The target is a ChrR-like cupin domain-containing protein.

Target sequence: MIPSLEGWEIGRAQGIDWSPWGQEGNARAKVIGSADGYFVALVEADAGYRGTPHEHKYAEFFYLLAGQIRNQGQVLAAGDGYAAAAGSTHEDFEALTPSTYLSIFKI

Starting nanobody, numbered sequentially rather than by an antibody scheme: QLQLVESGGGLVQAGGSLRLSCTASGSTLLMGWFRQGPGKEREFVASIFSNGRSTYYVDSVKGRFTISRDNAKNTLYLQMNSLKSEDTAVYYCAAANSDRSEEDYHWGKGTRVTVSS

This is the structural model for those sequences.
Amino acid sequence: MIPSLEGWEIGRAQGIDWSPWGQEGNARAKVIGSADGYFVALVEADAGYRGTPHEHKYAEFFYLLAGQIRNQGQVLAAGDGYAAAAGSTHEDFEALTPSTYLSIFKI
Amino acid sequence: QLQLVESGGGLVQAGGSLRLSCTASGSTLLMGWFRQGPGKEREFVASIFSNGRSTYYVDSVKGRFTISRDNAKNTLYLQMNSLKSEDTAVYYCAAANSDRSEEDYHWGKGTRVTVSS
Repeated sequence: MIPSLEGWEIGRAQGIDWSPWGQEGNARAKVIGSADGYFVALVEADAGYRGTPHEHKYAEFFYLLAGQIRNQGQVLAAGDGYAAAAGSTHEDFEALTPSTYLSIFKI
Repeated sequence: QLQLVESGGGLVQAGGSLRLSCTASGSTLLMGWFRQGPGKEREFVASIFSNGRSTYYVDSVKGRFTISRDNAKNTLYLQMNSLKSEDTAVYYCAAANSDRSEEDYHWGKGTRVTVSS
């Protein structure tokens, strides 16, 4: 008997094409999967990529796989991450080096 | 600048179906549909990511509406079945290439759907 995958999304990164991330052509993403309105994006950002300032309508989660980023004035290295509560403001995000990370967010 | 053009709206009787389309001028990570009914705030309807499989629906349309996209044509679709009078709204296509505030999405001009009883 094969276990049910009902309600599951399995994302195999090598089978997913890159899509643009941001508006400057200096980052790209793969959506690995989603559940309950949340999406897991694998992001590859060039040094100098900057996130657009925004307010979080829902919680957002982040995990840095490689590189260094500055987030809200705090420099994070590989293995670091954050959780941002709904209602918080995201004003400062920059890739300081070529970086790879997971971004988990809801629209 | 990314541009979004909706089509497919019209007048339909309750219980009927319509298919909306939205063509984007370039590739997008996230596309979705929002709607604004008479005298109401704009509300989320459905979204789909560039993988074509990661979707989300507002509860009121689950089982009745199906979102899909054709990345080769940069086109988003909404198949609306079992339409109800409360589905009457202007339907807006939206797109985003990262997490950002809803007002900062790229927006189409909308297409009107009227469901008569």

All structures and binding outcomes described here are predicted by computation, not measured in a laboratory.

## Variant 1: R100Y and Y105W

In the starting nanobody, Arg100 rests against target Gln23 and hydrogen-bonds to target Thr52, while Tyr105 grazes target Ile107. Is combining R100Y with Y105W harmful or helpful?

Prediction: Helpful, apparently, and this variant becomes the template, the best design so far and the basis for further mutations. Tyr100 only brushes target Thr52, and Trp105 has no lasting contact. Elsewhere, binder Phe49 gains target Ile107 and binder Arg53 bonds to the backbone of target Ile10, while binder Tyr56 and Asn97 lose some packing. These contacts do not clearly explain the gain.

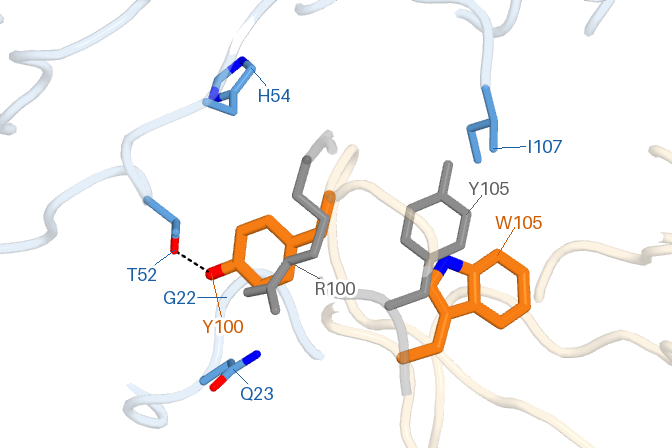
R100Y and Y105W, with old side chains in gray, new ones in orange, and target residues including Gln23, Thr52 and Ile107 in blue. These views use one predicted model apiece and draw its polar contacts as dashes; the discussion ignores those that don't recur across predictions.

## Variant 2: S54H and D99K

Template Ser54 hydrogen-bonds to target Glu9, and template Asp99 lightly touches target Phe105. Will the target be bound less tightly after S54H and D99K?

Prediction: Yes, far less tightly, so neither is kept. No reliable bound arrangement emerges, leaving no contacts to show which mutation is responsible.

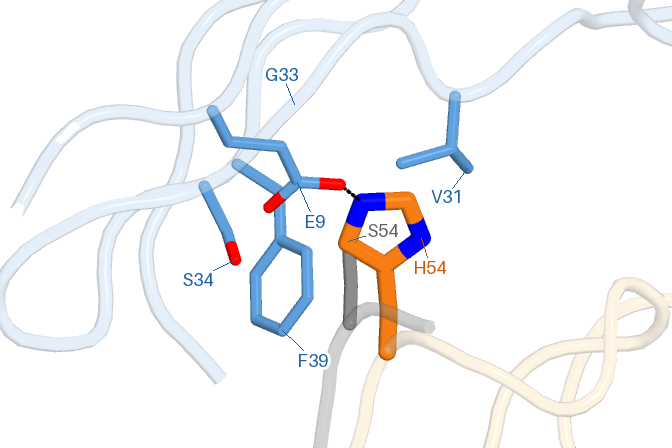
S54H beside target Glu9, Ser34 and Phe39.

## Variant 3: A96G and W105Y

Neither Ala96 nor Trp105 of the binder touches the target consistently. Would one anticipate the A96G, W105Y variant to bind less well than the template?

Prediction: No, comparable binding is anticipated, and the template stands. Gly96 makes no steady contact, and Tyr105 skims target Ile107. With little direct contact, both positions seem to tolerate these changes.

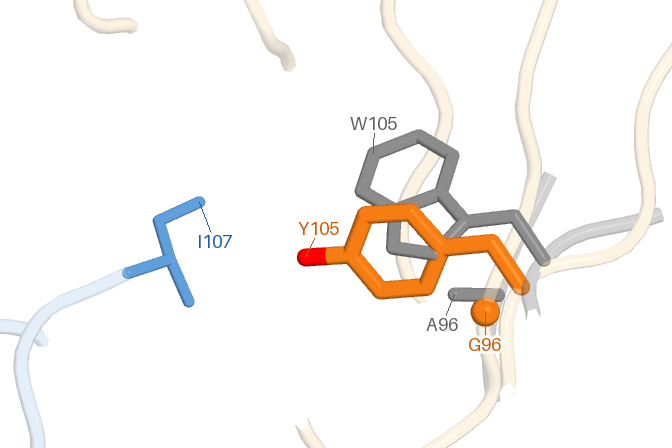
W105Y and A96G, shown with target Ile107.

## Variant 4: L30F and W105Y

Binder Leu30 lies against target Ile107, while binder Trp105 has no regular partner. Is L30F together with W105Y harmful or helpful?

Prediction: Neither, apparently, so the template is unchanged. Phe30 and Tyr105 both settle against target Ile107. Leucine may already supply as much nonpolar contact as this spot rewards.

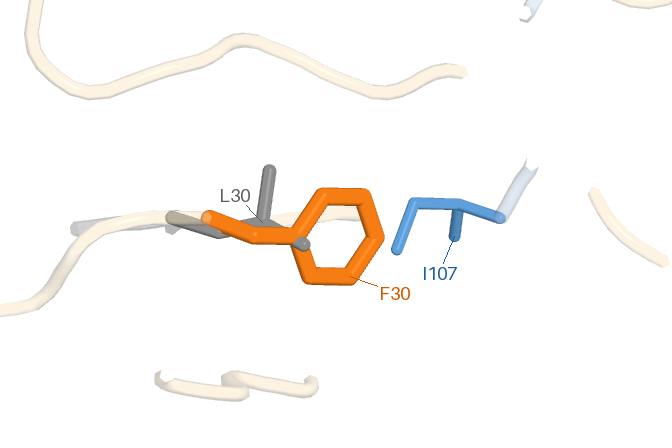
L30F next to target Ile107.

## Variant 5: D99P and S101N

Binder Asp99 makes only glancing contact with target Phe105, and binder Ser101 makes none that persists. Will the target be bound less tightly after D99P and S101N?

Prediction: No, more tightly, and both mutations enter the template. Pro99 nestles against target Trp21 and Phe105, while Asn101 brushes target Thr52, Pro53 and His54. A nonpolar ring plausibly suits those aromatics better than a carboxylate, especially with target Glu60 nearby, and proline may steady the loop. Neither mutation is tested alone, so the credit belongs to the pair.

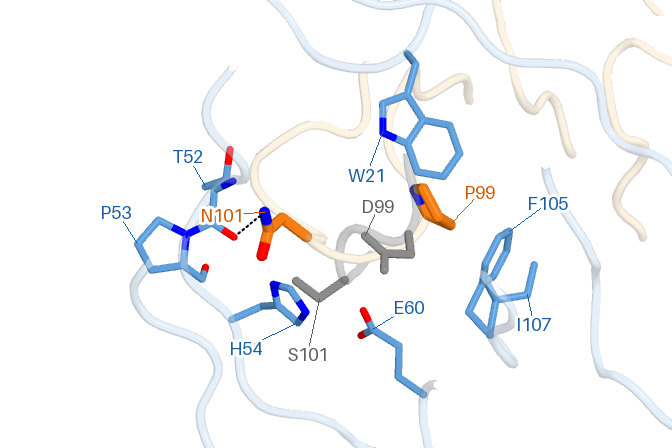
D99P and S101N among target Trp21, Thr52, His54, Glu60 and Phe105.

## Variant 6: S27L

Binder Ser27 sits against target Pro20. Would one anticipate the S27L variant to bind less well than the template?

Prediction: No, similar binding is anticipated, and serine stays. Leu27 reaches target Ser19 as well as Pro20, but the added contact with this loop seems to be worth little.

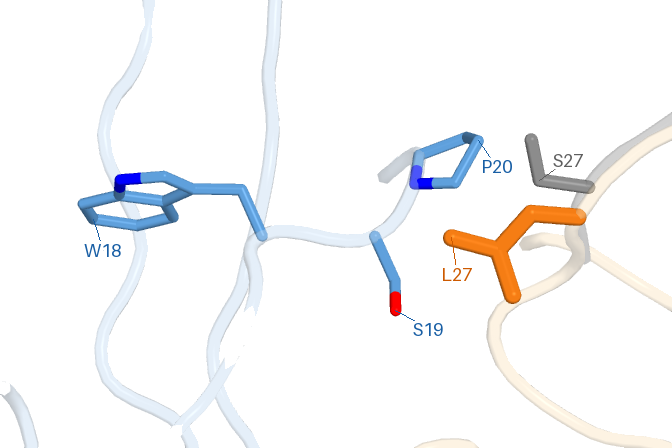
S27L alongside target Trp18, Ser19 and Pro20.

## Variant 7: N97Q and P99F

Binder Asn97 contacts target Pro20 and shares a backbone-to-backbone hydrogen bond with target Gly22. Binder Pro99 meets target Trp21 and Phe105. Are N97Q and P99F together harmful or helpful?

Prediction: Very harmful, apparently, and both are dropped. Gln97 preserves the old contacts and Phe99 adds target Phe39 and Ile107, although binder Leu30 loses Ile107. The contacts alone do not explain so large a setback; losing proline's restraint on the loop is one possibility.

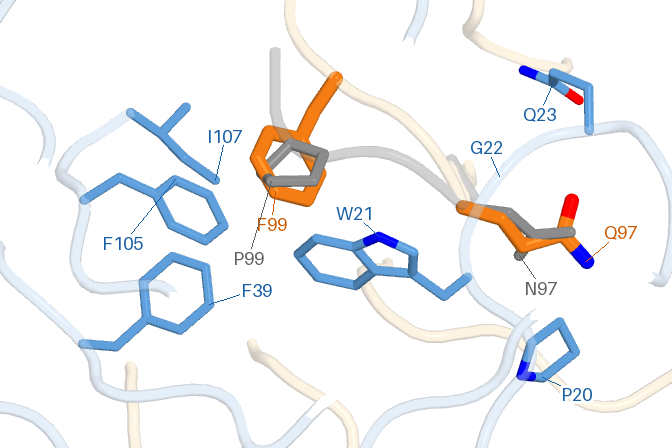
P99F and N97Q with target Pro20, Trp21, Gly22, Phe39, Phe105 and Ile107.

## Variant 8: N51P

Binder Asn51 leans on target Val31 and hydrogen-bonds to its backbone. Will the target be bound less tightly after N51P?

Prediction: Yes, much less tightly, so asparagine is retained. Pro51 loses both interactions and merely grazes target Ile16. Proline cannot donate a hydrogen bond and may distort this binder loop, which probably costs it an anchor on the target strand.

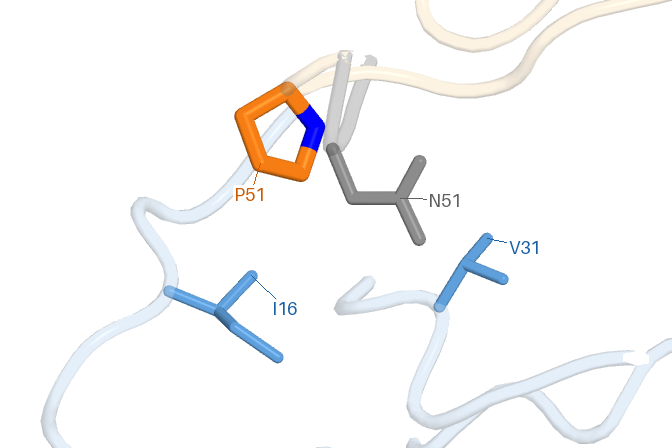
N51P near target Ile16 and Val31.

## Variant 9: L29K and S54R

Binder Leu29 rests on target Trp21, while binder Ser54 bonds to target Glu9 and touches target Phe39. Would one anticipate weaker binding than the template's with L29K and S54R?

Prediction: Yes, far weaker binding is anticipated, and the pair is discarded. The nanobody cannot be placed with confidence. A charge beside the target's tryptophan, or a long side chain in serine's place, could be responsible.

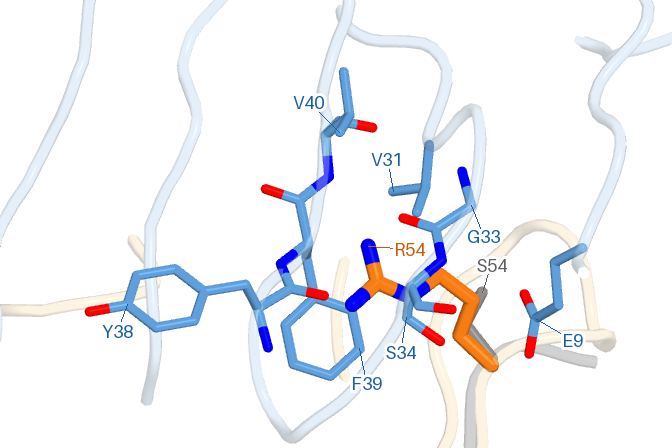
S54R, laid onto the template's pose, with target Glu9, Val31, Ser34 and Phe39.

## Variant 10: S54L and Y100T

In the current template, Tyr100 lies against target His54, Glu60 and Phe105 and hydrogen-bonds to target Ser103. Binder Ser54 engages target Glu9 and Phe39. Is S54L with Y100T harmful or helpful?

Prediction: Harmful, apparently, and the template stands. Leu54 touches target Glu9 and Val31 without a hydrogen bond, and Thr100 keeps only target Phe105. New interactions, including a salt bridge from binder Glu102 to target Lys57, do not compensate. The lost bond to Glu9 may matter, though the mutations cannot be separated.

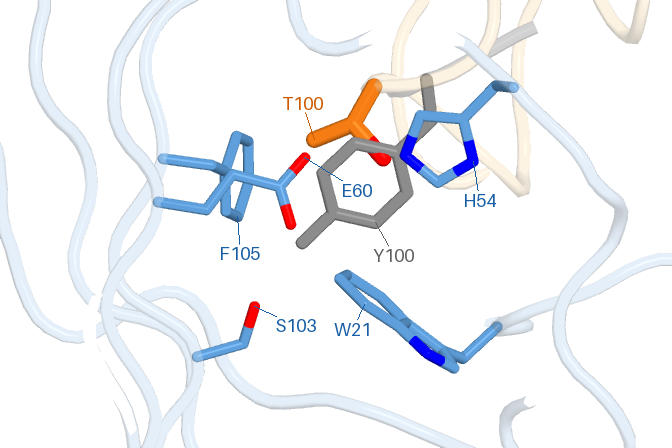
Y100T with target His54, Glu60, Ser103 and Phe105.

## Variant 11: S54N and N101F

Binder Ser54 contacts target Glu9 and Phe39, and binder Asn101 skims target Thr52, Pro53 and His54. Will the target be bound less tightly after S54N and N101F?

Prediction: Yes, far less tightly, and neither is adopted. Asn54 retains serine's contacts and adds a hydrogen bond to target Ser34. Phe101 turns to target Ile107, which binder Leu30 no longer touches. The bulky ring may rearrange its loop, but the cause is uncertain.

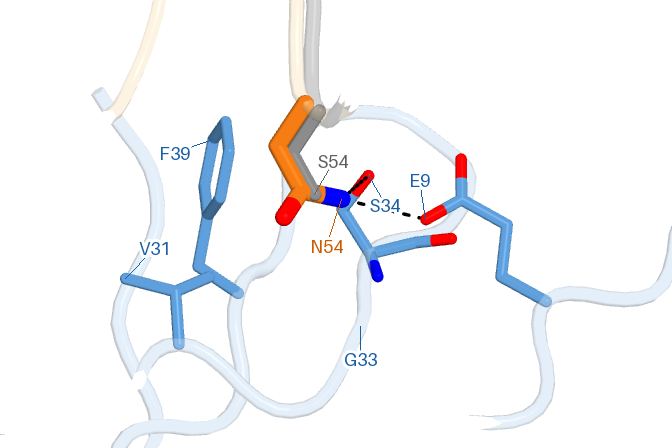
S54N among target Glu9, Ser34 and Phe39.

## Variant 12: Y100G

Binder Tyr100 contacts target His54, Glu60, Ser103 and Phe105. Would one anticipate the Y100G variant to bind less well than the template?

Prediction: No, comparable binding is anticipated, and tyrosine stays. Gly100 is left with a faint touch on target His54. The tyrosine evidently brings little net benefit, perhaps because its packing is offset by the cost of shielding target Glu60 from water.

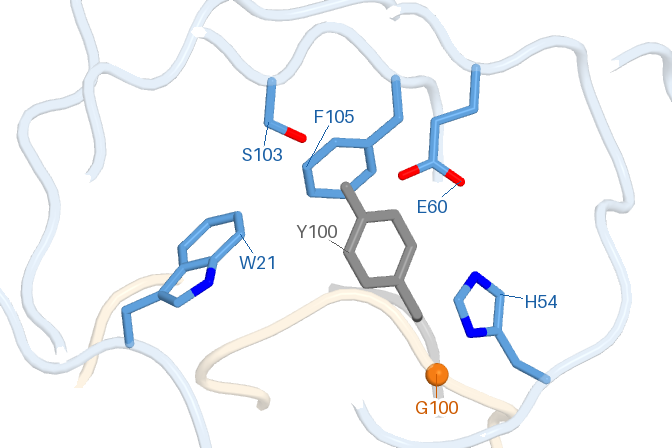
Y100G beside target His54, Glu60, Ser103 and Phe105.

## Variant 13: L29D and S54I

Binder Leu29 meets target Trp21, and binder Ser54 meets target Glu9 and Phe39. Is L29D combined with S54I harmful or helpful?

Prediction: Strongly harmful, apparently, so the template is kept. No trustworthy complex is obtained. On chemical grounds, aspartate is a poor partner for an aromatic face and isoleucine lacks serine's hydroxyl, so either could contribute.

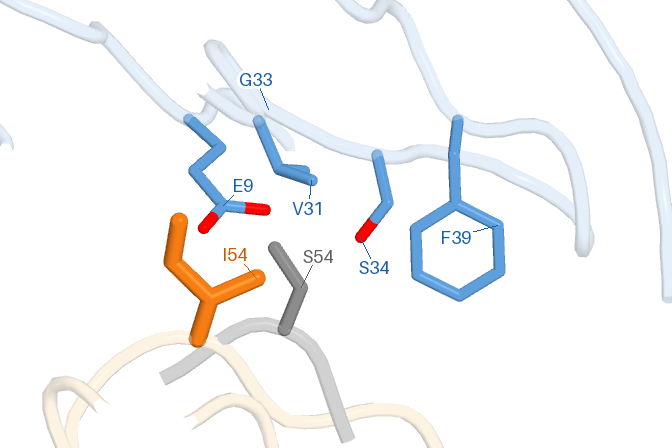
S54I near target Glu9, Val31 and Phe39.

## Variant 14: N51D and S54G

Binder Asn51 hydrogen-bonds to the backbone of target Val31, and binder Ser54 bonds to target Glu9. Will the target be bound less tightly after N51D and S54G?

Prediction: Yes, much less tightly, and both are set aside. Asp51 leaves target Val31 and only brushes Ile16. Gly54 bonds to target Glu9 through its own backbone but loses Phe39. Aspartate, like proline, lacks asparagine's side-chain hydrogen-bond donor, which suggests a shared cause, although glycine may add to the loss.

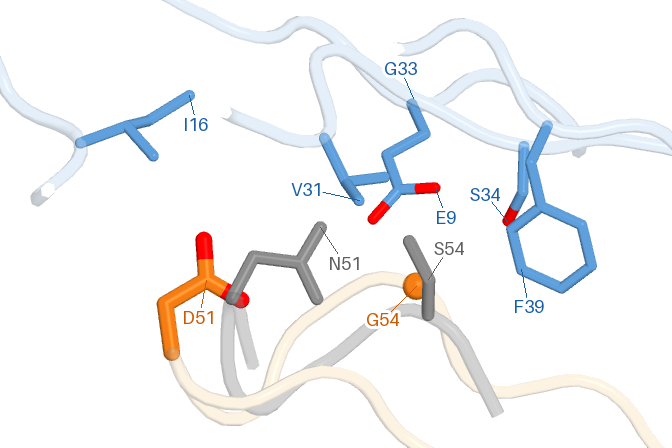
S54G and N51D with target Glu9, Ile16, Val31 and Phe39.

## Variant 15: Y100W

Binder Tyr100 bonds to target Ser103 and presses against target His54, Glu60 and Phe105. Would one anticipate poorer binding than the template's from Y100W?

Prediction: No, about equal binding is anticipated, and the template is unchanged. Trp100 keeps the packing, adds target Trp21 and gives up the hydrogen bond. More aromatic surface seems to offer no net advantage.

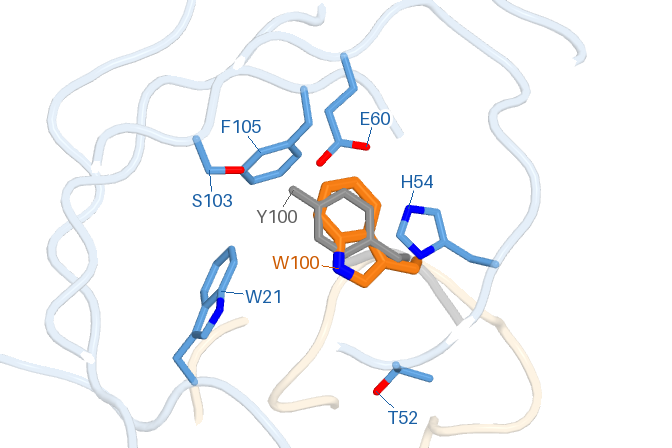
Y100W among target Trp21, His54, Glu60 and Phe105.

## Variant 16: Y100L

The same binder Tyr100 sits among target His54, Glu60, Ser103 and Phe105. Is Y100L harmful or helpful?

Prediction: Neither, apparently, and leucine is not carried forward. Leu100 retains target His54 and Phe105, while binder Pro99 shifts from target Trp21 to Ile107. Alongside glycine and tryptophan, this suggests that size alone matters little here.

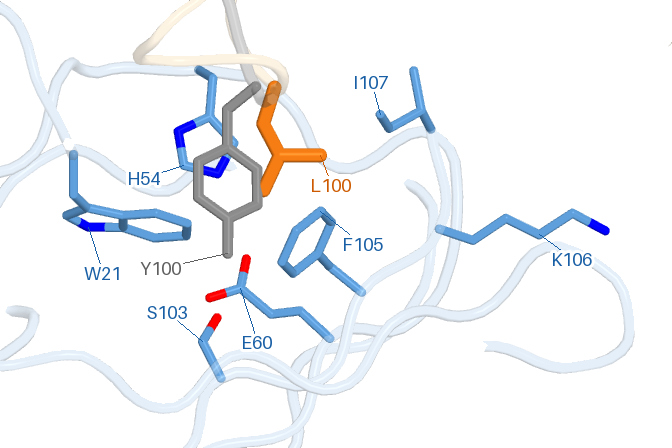
Y100L with target Trp21, His54, Phe105 and Ile107.

## Variant 17: Y100R

Binder Tyr100 presents a neutral ring to target His54, Glu60 and Phe105, and a hydrogen bond to target Ser103. Will the target be bound less tightly after Y100R?

Prediction: No, more tightly, and this becomes the template. Arg100 loses the Ser103 bond but keeps the packing and forms a salt bridge with target Glu60, the likely source of the gain. In the starting nanobody, the same arginine lies by target Gln23 and Thr52 instead. Replacing binder Asp99 and Ser101 may be what lets it reach the glutamate.

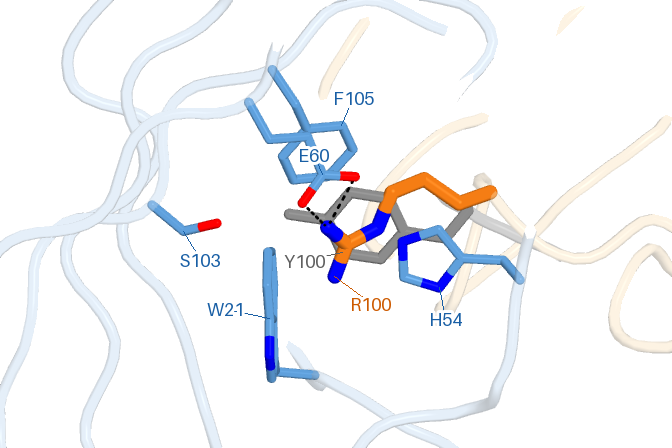
Y100R beside target His54, Glu60 and Phe105.

## Variant 18: N97V and R100K

Binder Asn97 touches target Pro20 and bonds to the backbone of target Gly22, while binder Arg100 pairs with target Glu60. Would one anticipate the N97V, R100K variant to bind less well than the template?

Prediction: Yes, far weaker binding is anticipated, so neither is kept. Lys100 maintains the salt bridge and bonds to target Ser103. Val97 rests on target Pro20, Trp21 and Gly22 but loses the backbone hydrogen bond. Branched valine may bend the loop unfavorably, though a cost from lysine cannot be excluded.

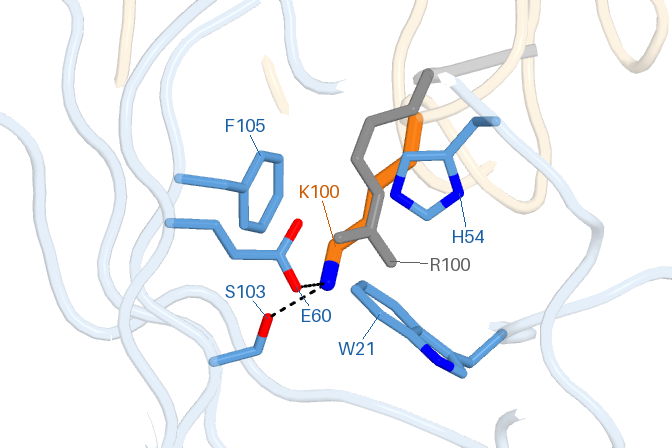
R100K with target Trp21, His54, Glu60, Ser103 and Phe105.

## Variant 19: T28E and N97L

Binder Thr28 grazes target Ser19 and Pro20, and binder Asn97 engages target Pro20 and Gly22. Is T28E with N97L harmful or helpful?

Prediction: Very harmful, apparently, and the template stands. Glu28 finds no stable partner. Leu97 moves to target Gln23 and loses the backbone bond, while binder Ser27 also leaves target Pro20. A loosened hold on this target loop is a plausible cause, though either mutation could contribute.

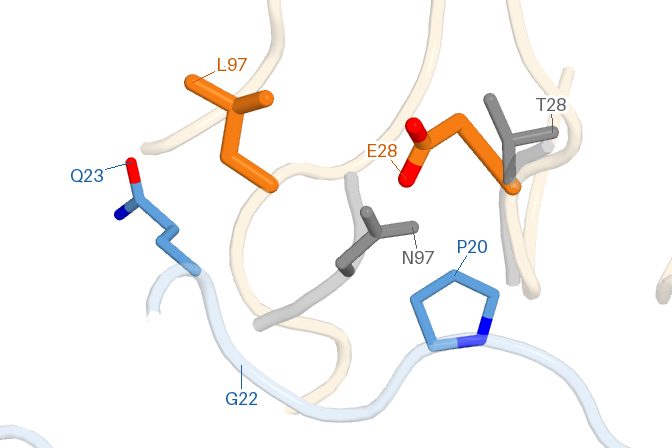
N97L and T28E near target Pro20, Gly22 and Gln23.

## What the predictions favor

The best design overall is variant 17: QLQLVESGGGLVQAGGSLRLSCTASGSTLLMGWFRQGPGKEREFVASIFSNGRSTYYVDSVKGRFTISRDNAKNTLYLQMNSLKSEDTAVYYCAAANSPRNEEDWHWGKGTRVTVSS

It differs from the start by D99P, S101N and Y105W and is predicted to bind far better, with moderate confidence in the modelled interface.

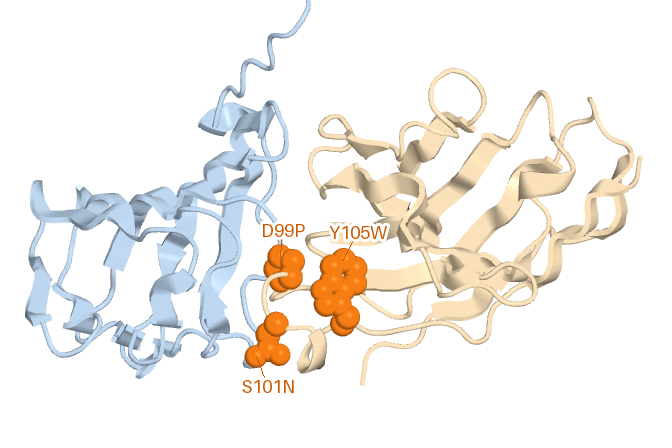
The whole final complex, with the target in pale blue, the binder in pale orange and side chains that differ from the start as orange spheres.

The predictions favor a binder with compact, nonpolar Pro99 against target Phe105 and Ile107, and polar Asn101 beside target Thr52 and Pro53. In that setting they favor positively charged Arg100 facing target Glu60, where extra neutral bulk adds nothing evident.

They also favor the hydrogen-bond donor Asn51 at the backbone of target Val31. Small, polar Ser54 by target Glu9, Asn97 along target Pro20 and Gly22, and hydrophobic Leu29 on target Trp21 all appear worth preserving, although that evidence comes from paired mutations. Binder Phe49, never varied, covers target Val31, Phe39 and Ile107. Binder positions 27, 30 and 105 tolerate the changes tried.

The predictions argue against proline at binder position 51 and, less directly, against aspartate there, charges at 29, phenylalanine at 99 or 101, and replacing Ser54 or Asn97. This target appears to reward well-placed hydrogen bonds and a matched charge more than added contact.